Editing an antibody against a GIY-YIG nuclease family protein

The target was a GIY-YIG nuclease family protein from a Spirochaetaceae bacterium, and the sequence used may represent a single domain. The site lay toward its C-terminus, across helical segments rich in leucine and glutamine and the tail that follows them.

Target sequence: MNGPADWWVYVIACDDRLYTGITTDVERRLRQHRSGGVAAARFTRGADRIELRYSAAVGTRSLALRAEHRIKRLPRSAKLALIASAPDADQLLQQLLLTPTAS

Starting antibody Fv: VH: EVQLQQSGTVLARPGASVKMSCKASGYTFTSYNMHWVKQRPGQGLEWIGTIGPFFGITSYNQKFKGKAKLTAVTSASTAYMEVSSLTNEDSAVYYCTRMPQYRSDNTAYWGQGTSVTVSS VL: DVLMTQTPLSLPVSLGDQASISCRSSQSLLSGYGYLFFEWYLQKPGQSPKLLIYKVSNRASGVPDRFSGSGSGTDFTLKISRVEAEDLGVYYCFQRTYAPTFGGGTKLEIK

Predicted complex (target, then binder):
Amino acid sequence: MNGPADWWVYVIACDDRLYTGITTDVERRLRQHRSGGVAAARFTRGADRIELRYSAAVGTRSLALRAEHRIKRLPRSAKLALIASAPDADQLLQQLLLTPTAS
Amino acid sequence: EVQLQQSGTVLARPGASVKMSCKASGYTFTSYNMHWVKQRPGQGLEWIGTIGPFFGITSYNQKFKGKAKLTAVTSASTAYMEVSSLTNEDSAVYYCTRMPQYRSDNTAYWGQGTSVTVSS
Amino acid sequence: DVLMTQTPLSLPVSLGDQASISCRSSQSLLSGYGYLFFEWYLQKPGQSPKLLIYKVSNRASGVPDRFSGSGSGTDFTLKISRVEAEDLGVYYCFQRTYAPTFGGGTKLEIK
């Protein structure tokens, strides 16, 4: 464990679409997305089915934001490859060319 | 056995481009990042950039942004570097290298280098 | 950008001597997980570079135990307890905690 609650990056399927986000609590965030209310992301509102496809505890909020940014820019085929390979956090960070920093 | 086999010597004119290759074997190509390093004659080593072939993500030394372009063809287990708008300063040996990445890794692998000579 | 300063630039030794090479970074290389992506490479004449030490102090596969690395933060040292002829070449420190940078090199040569 790396101090306070870790930040996660995650990918969910909203029907046929893939959404990437970050959170300190994946289960709570999934419930917010499924609720369809103001706490849900704009992208996920109105989806009939929401399914968690991938998550990894990457550590700091800064790392999670950077990981989220790089995953969002991936083409769909690469996002599906991410889901299928299910890398652990260290593997994910290396594959995204992200290095933990002291700050 | 891990091997990185680089393409052969290039003689080029100023203003041209060169695209060199680094063919990997003996490991899962998409699992490891590939780094590119420049060495001018009689000079030290200089990092150019890195490509993560699984996602196709690249990172560049600021000095080489716009000068070098890194790509990979995963079905061929081959990384490429294109150096554009060649000048005398681009005459160098260029290496590809796979550095330790996972906790179980205990070594690095280097290609033999591609020599590029730019002459008028 | 992290500047890596190596000293000395040239290190003449006799076979069997101890050699010590210093590398100083312009800023601390300590990562948020305590990782130091700090390495030593040796380039022998006419050859590609070869990894000697990774993560500051771990010897790479096949590297003899006469090589040892140490340091933290900004100051790093490579020691060779008894120099052999095969150790000749240029030694480079390298960090990749931040945008990767090499040191300027230290040439180990026989007196």

All structures and binding outcomes here were predicted by computer modelling of the interface, and none was measured. Antibody residues carry the prefix H: for the heavy chain or L: for the light chain, and are numbered sequentially along each chain. Target residues have no prefix, so L97 is a target leucine and L:T97 a light-chain threonine. Each design was made from, and compared with, the best one so far, called the reference.

The first design changed T to I at position L:97, in CDR-L3, and scored above the starting antibody. The threonine had only grazed T99 and P100 in the target's tail. Isoleucine, also branched but larger and without a hydroxyl, kept those light contacts and just reached T101. The extra nonpolar surface may have helped, although so small a change in contacts explains little. This design became the reference.

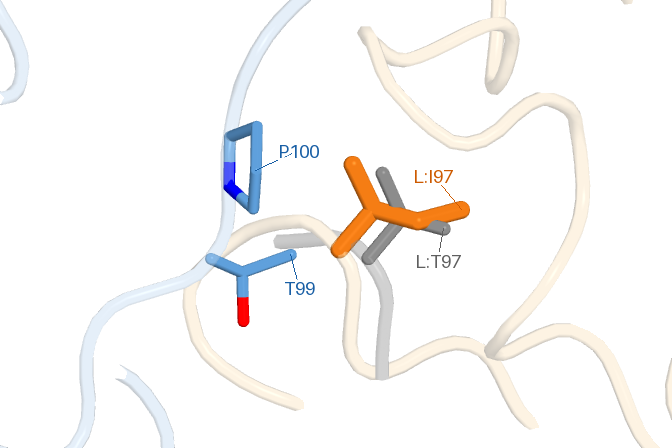
The T to I edit at L:97 beside T99 and P100, with the old side chain in gray, the new one in orange and target residues in blue. Each close-up shows one of several predicted models, with close polar atoms joined by dashes; only those that persist from model to model count as bonds in the text.

With G to A at position H:52, in CDR-H2, the modelled interface deteriorated. Glycine had brushed L97, whereas alanine pressed against both Q95 and L97. Across the interface, however, L:F37 lost its packing with T99 and L:Y98 with T101, while L:G32 gained a backbone hydrogen bond to T101 and L:Y33 met L63. The added methyl group probably nudged the target into a less favorable fit, showing how a local gain can carry a distant cost. Glycine was kept.

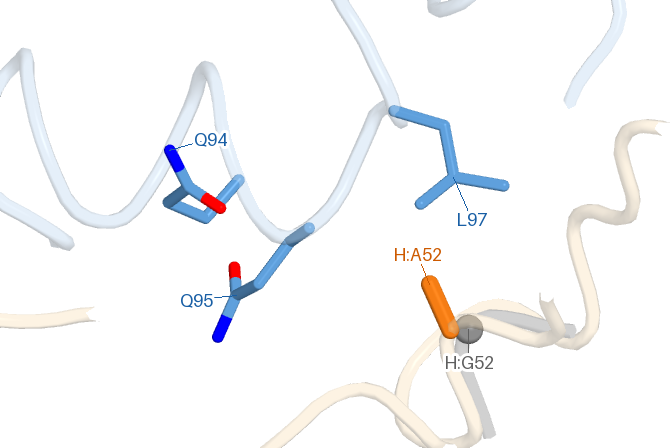
The G to A edit at H:52, with target residues Q94, Q95 and L97.

Nearby in CDR-H2, F to Y at position H:54 scored below the reference. Phenylalanine had rested against A81 and Q95, but tyrosine made only glancing contact with these and with S85. The two side chains differ by a hydroxyl, which needs both room and a polar partner, and this patch may not have accommodated it.

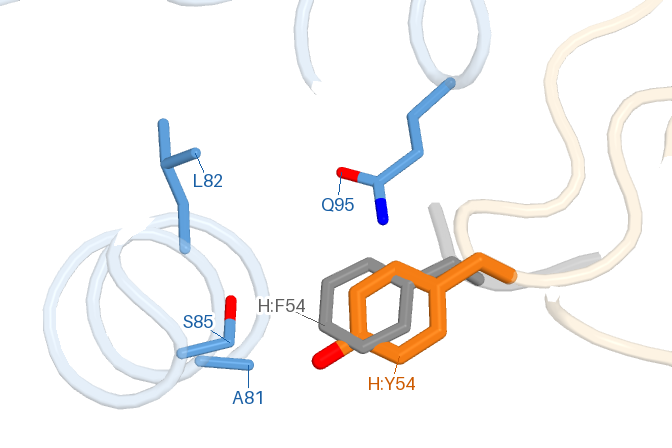
The F to Y edit at H:54, with target residues A81, L82, S85 and Q95.

The next design carried L to Q at position L:30, in CDR-L1, and its modelled interface deteriorated. Both residues lay at the fringe of the site, leucine skimming A102 and glutamine T101. The clearer difference was that L:F37 no longer lay against T99, suggesting that the leucine helped arrange its own loop against the tail.

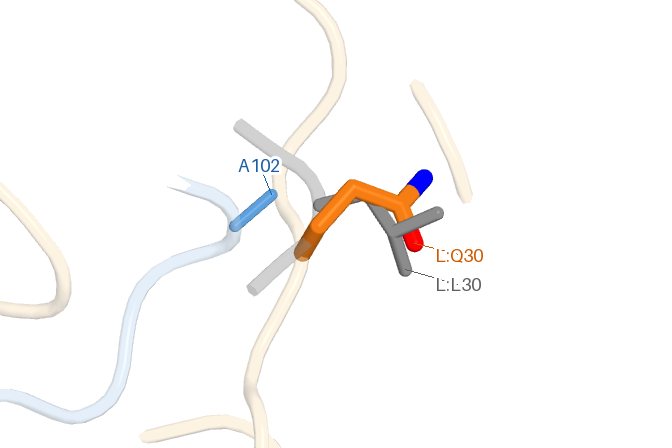
The L to Q edit at L:30, with target residue A102.

Changing F to H at position L:37, also in CDR-L1, gave a design that scored below the reference. Phenylalanine had packed against T99, while the smaller, more polar histidine left it and only grazed Q94. New packing between L:Y35 and D90 did not make up the difference. A nonpolar ring appeared to be the better support for this part of the tail.

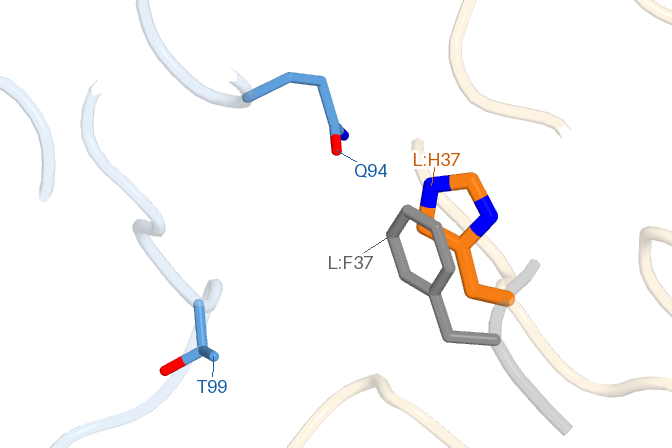
The F to H edit at L:37, with target residues Q94 and T99.

In the same loop, Y to K at position L:33 scored about level with the reference. Tyrosine had lain against M1 and P100 and formed a hydrogen bond to D90, whereas lysine kept only a faint contact with P100. The contacts do not explain why that loss cost so little, a reminder that a visible interaction need not be an important one. The reference retained its tyrosine.

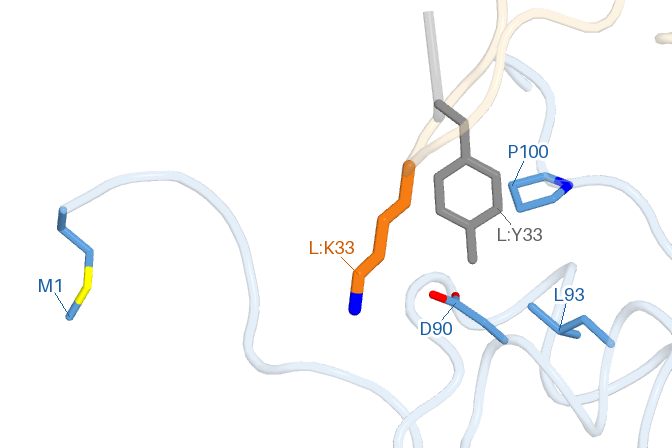
The Y to K edit at L:33, with target residues M1, D90, L93 and P100.

After I to T at position H:57, in CDR-H2, the modelled interface deteriorated. Isoleucine had covered a hydrophobic patch formed by L74, L96 and L97. Threonine still met L96 and L97 but fell short of L74. It also brought a hydroxyl to a surface of leucines, whose side chains cannot form hydrogen bonds, and that mismatch was a plausible source of the penalty.

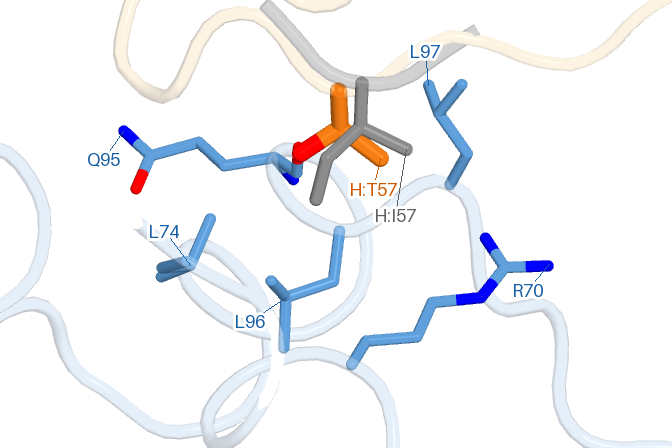
The I to T edit at H:57, with target residues including L74, L96 and L97.

A design with N to H at position H:33, in CDR-H1, scored below the reference. Like asparagine, histidine formed a hydrogen bond to the backbone of Q94 and lay against L97, but the antibody shifted on the target. H:Q101 gained a hydrogen bond to Q94, while packing was lost between H:Y102 and Q91, L:F37 and T99, and L:Y98 and T101. The bulkier ring seemed to preserve its own contacts at the expense of others.

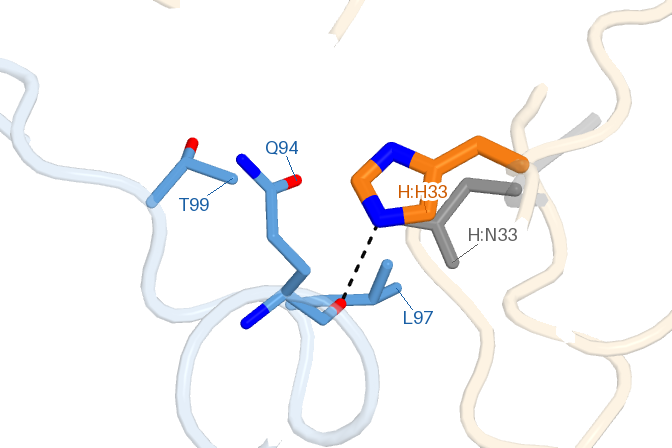
The N to H edit at H:33, with target residues Q94, L97 and T99.

Four edits then came together: I to S at position H:57, Y to R at position H:102 in CDR-H3, L to V at position L:30, and F to L at position L:37. This design scored far below the reference. The original residues had met the leucine patch, Q91, A102 and T99, respectively, but the variant could not be placed reliably on the target, so its contacts were unknown. Removing so much nonpolar and aromatic surface may have been responsible, although no single edit could be blamed.

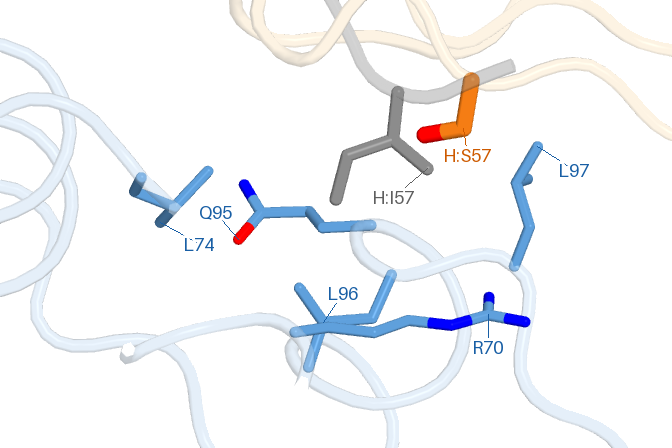
The I to S edit at H:57, with target residues R70, L74, Q95, L96 and L97.

Another design combined G to R at position H:52, I to P at position H:57, G to L at position L:32, and F to W at position L:37. The modelled interface deteriorated sharply, and no dependable arrangement of the complex emerged. In the reference, the glycines had sat lightly against L97 and the tail from P100 to A102. Large side chains there, together with a wider ring beside T99, could have caused crowding, while proline could have distorted CDR-H2 at the leucine patch. These effects could not be separated.

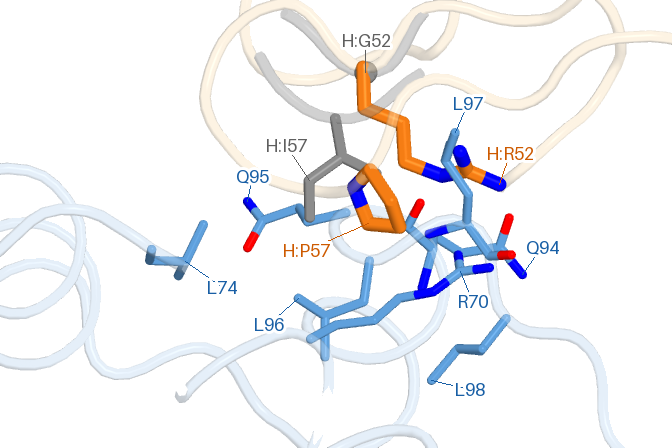
The I to P edit at H:57 and G to R edit at H:52, laid onto the reference pose near target residues R70, L74 and Q94 to L98.

The next combination was T to F at position H:50 and G to S at position H:52 in CDR-H2, with S to R at position L:31 and G to P at position L:32 in CDR-L1. It scored far below the reference. H:T50 had packed against L97 with H:G52 close by, and the light-chain pair had skimmed P100, T101 and A102. Every replacement added bulk, so crowding was again plausible, but the variant's placement was too uncertain to show a cause.

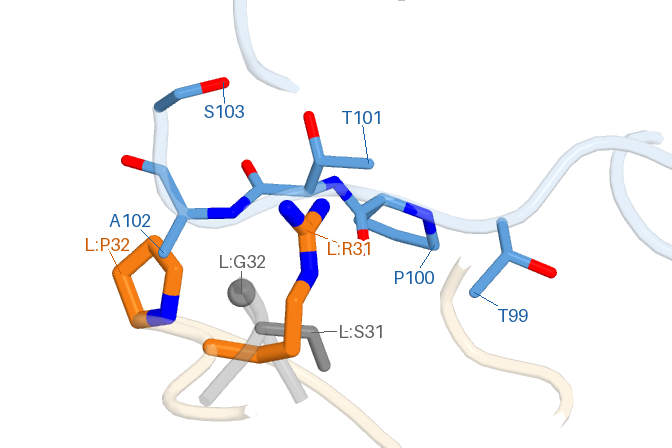
The S to R edit at L:31 and G to P edit at L:32, laid onto the reference pose near target residues T99 to S103.

A further design brought together N to P at position H:33, F to L at position H:54, I to L at position H:57, and Y to N at position L:35 in CDR-L1. Here the modelled interface improved. H:P33 gave up the asparagine's hydrogen bond and its contact with L97, and packed against Q94 instead. H:L54 stayed against A81 and Q95 and added a backbone hydrogen bond to Q95. H:L57 held L96 and L97 but not L74, and neither residue at L:35 made steady contact with the target.

Elsewhere, H:T30 gained a backbone hydrogen bond to Q95 and H:F55 reached L92, while H:T50 lost its packing with L97 and H:Y102 with Q91. A closer fit around Q95 may have outweighed the losses, but the credit belonged to the edits as a group. Since both leucine and threonine at H:57 lost L74, polarity remained a reasonable explanation for the earlier threonine result. All four edits joined L:I97 in the new reference.

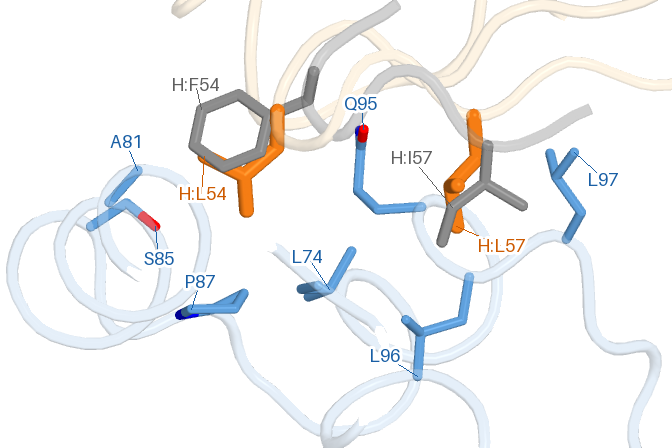
The I to L edit at H:57 and F to L edit at H:54, with target residues including L74, A81, Q95, L96 and L97.

On this background, L to Y at position H:54 made the modelled interface deteriorate severely. Leucine had fitted against A81 and Q95, with a backbone hydrogen bond to the latter, whereas the tyrosine variant had no reliable placement. Tyrosine had now fared worse than both phenylalanine and leucine, which pointed to its length or polar tip as the difficulty. Leucine stayed.

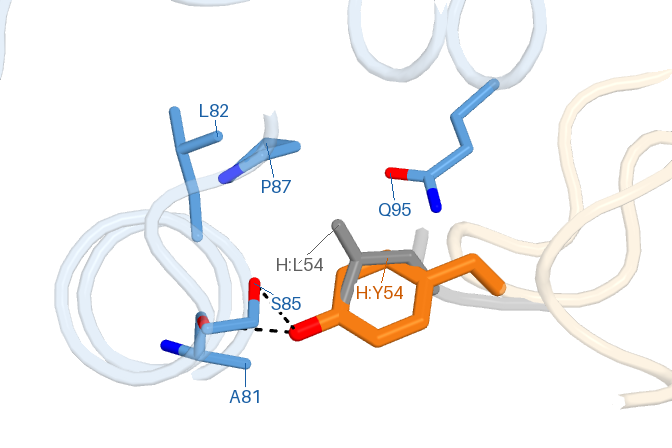
The L to Y edit at H:54, with target residues A81, L82, S85, P87 and Q95.

The reversion of I to T at position L:97 left the modelled interface about as good as before. Isoleucine had been only lightly touching T99, and threonine formed a backbone hydrogen bond to it. The earlier advantage of isoleucine was no longer evident, suggesting that it depended on the rest of the antibody. The reference kept L:I97.

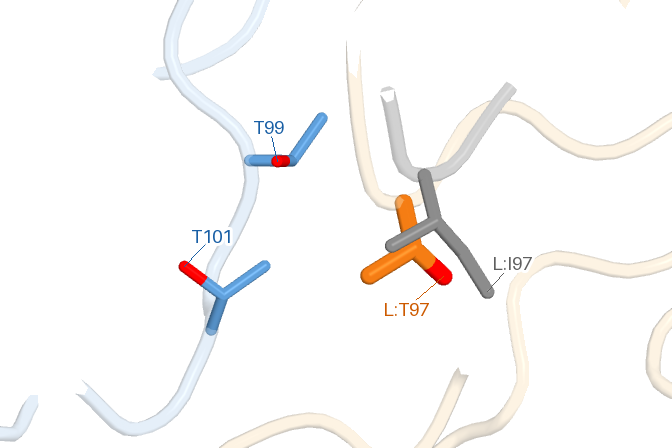
The I to T edit at L:97, with target residues T99 and T101.

A design with I to P at position L:97 scored roughly even with the reference and was not adopted. Proline retained the slight contact with T99 and also brushed T101. Three chemically different residues had performed alike on this background, so the position appeared to ask little of its side chain.

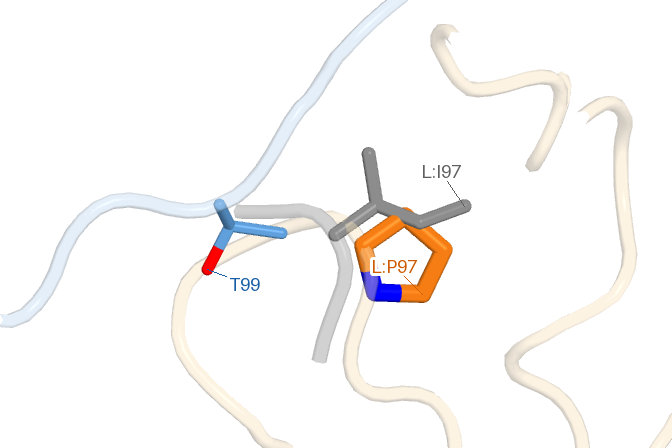
The I to P edit at L:97, with target residue T99.

In CDR-H1, Y to N at position H:32 made no appreciable difference to the modelled interface. Both residues only just reached Q95, so the aromatic ring was probably contributing little to the contact. The reference was unchanged.

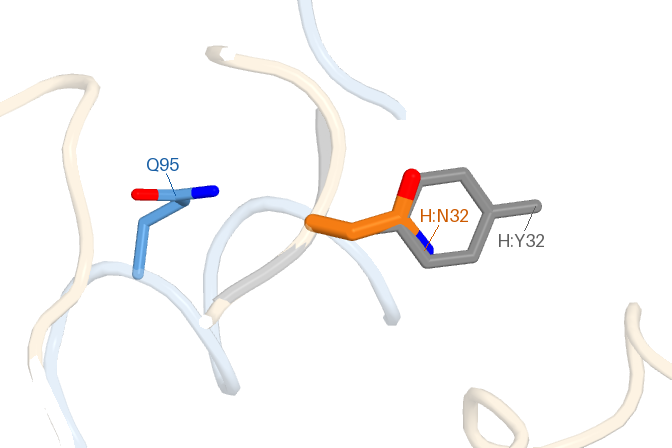
The Y to N edit at H:32, with target residue Q95.

With Q to G at position H:101, in CDR-H3, the design scored above the reference. Glutamine had packed against Q94, which glycine scarcely reached. Its neighbor H:Y102, however, now settled against L93 and Q94 and formed a hydrogen bond to the backbone of L98. Removing the side chain probably gave the loop the room or flexibility to seat that tyrosine. The edit was kept.

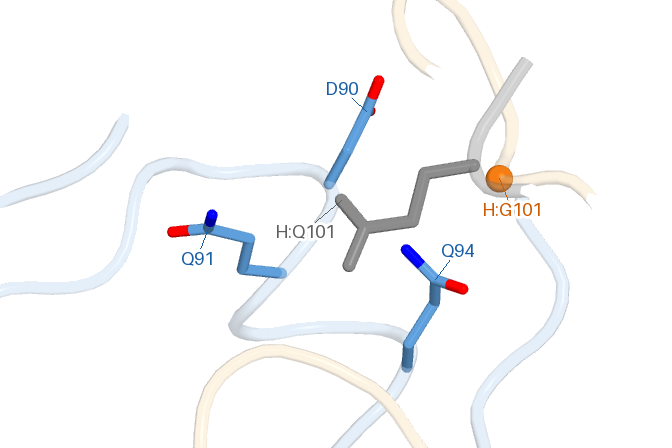
The Q to G edit at H:101, with target residues D90, Q91 and Q94.

That design was the best overall, and its predicted interface was confidently placed and scored far above the starting one. It carried H:P33, H:L54, H:L57, H:G101, L:N35 and L:I97.

Final antibody Fv: VH: EVQLQQSGTVLARPGASVKMSCKASGYTFTSYPMHWVKQRPGQGLEWIGTIGPLFGLTSYNQKFKGKAKLTAVTSASTAYMEVSSLTNEDSAVYYCTRMPGYRSDNTAYWGQGTSVTVSS VL: DVLMTQTPLSLPVSLGDQASISCRSSQSLLSGYGNLFFEWYLQKPGQSPKLLIYKVSNRASGVPDRFSGSGSGTDFTLKISRVEAEDLGVYYCFQRIYAPTFGGGTKLEIK

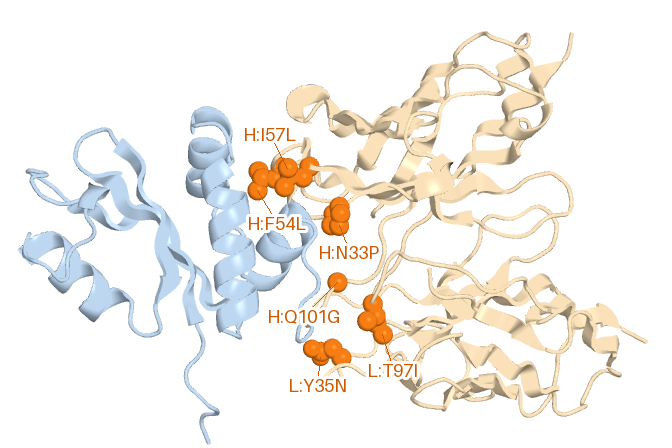
The whole final complex, with the target in pale blue, the antibody in pale orange and side chains that differ from the start as orange spheres.

Against this target, the predictions favored a hydrophobic CDR-H2. Leucine at H:54 met A81, S85 and Q95, and a nonpolar side chain at H:57 covered L96 and L97. Between them H:F55, which was never edited, lay against L74, L82, L92, Q95 and L96. Backbone hydrogen bonds from H:T30 and H:L54 held Q95, while H:P33 rested against Q94. In CDR-H3, they favored glycine at H:101 beside a tyrosine at H:102 that spanned L93, Q94 and L98 to P100, with the positively charged H:R103 forming a salt bridge to D90. The light chain supported the tail through phenylalanine at L:37, against T99 and P100, and the more tolerant position L:97, against T101.

The predictions argued against tyrosine at H:54, added bulk at H:52, histidine at H:33, and the polar replacements tried at H:57, L:30 and L:37. Overall, they favored nonpolar side chains on the target's leucines, backbone hydrogen bonds around Q95 and L98, and small residues where a neighbor seemed to need room.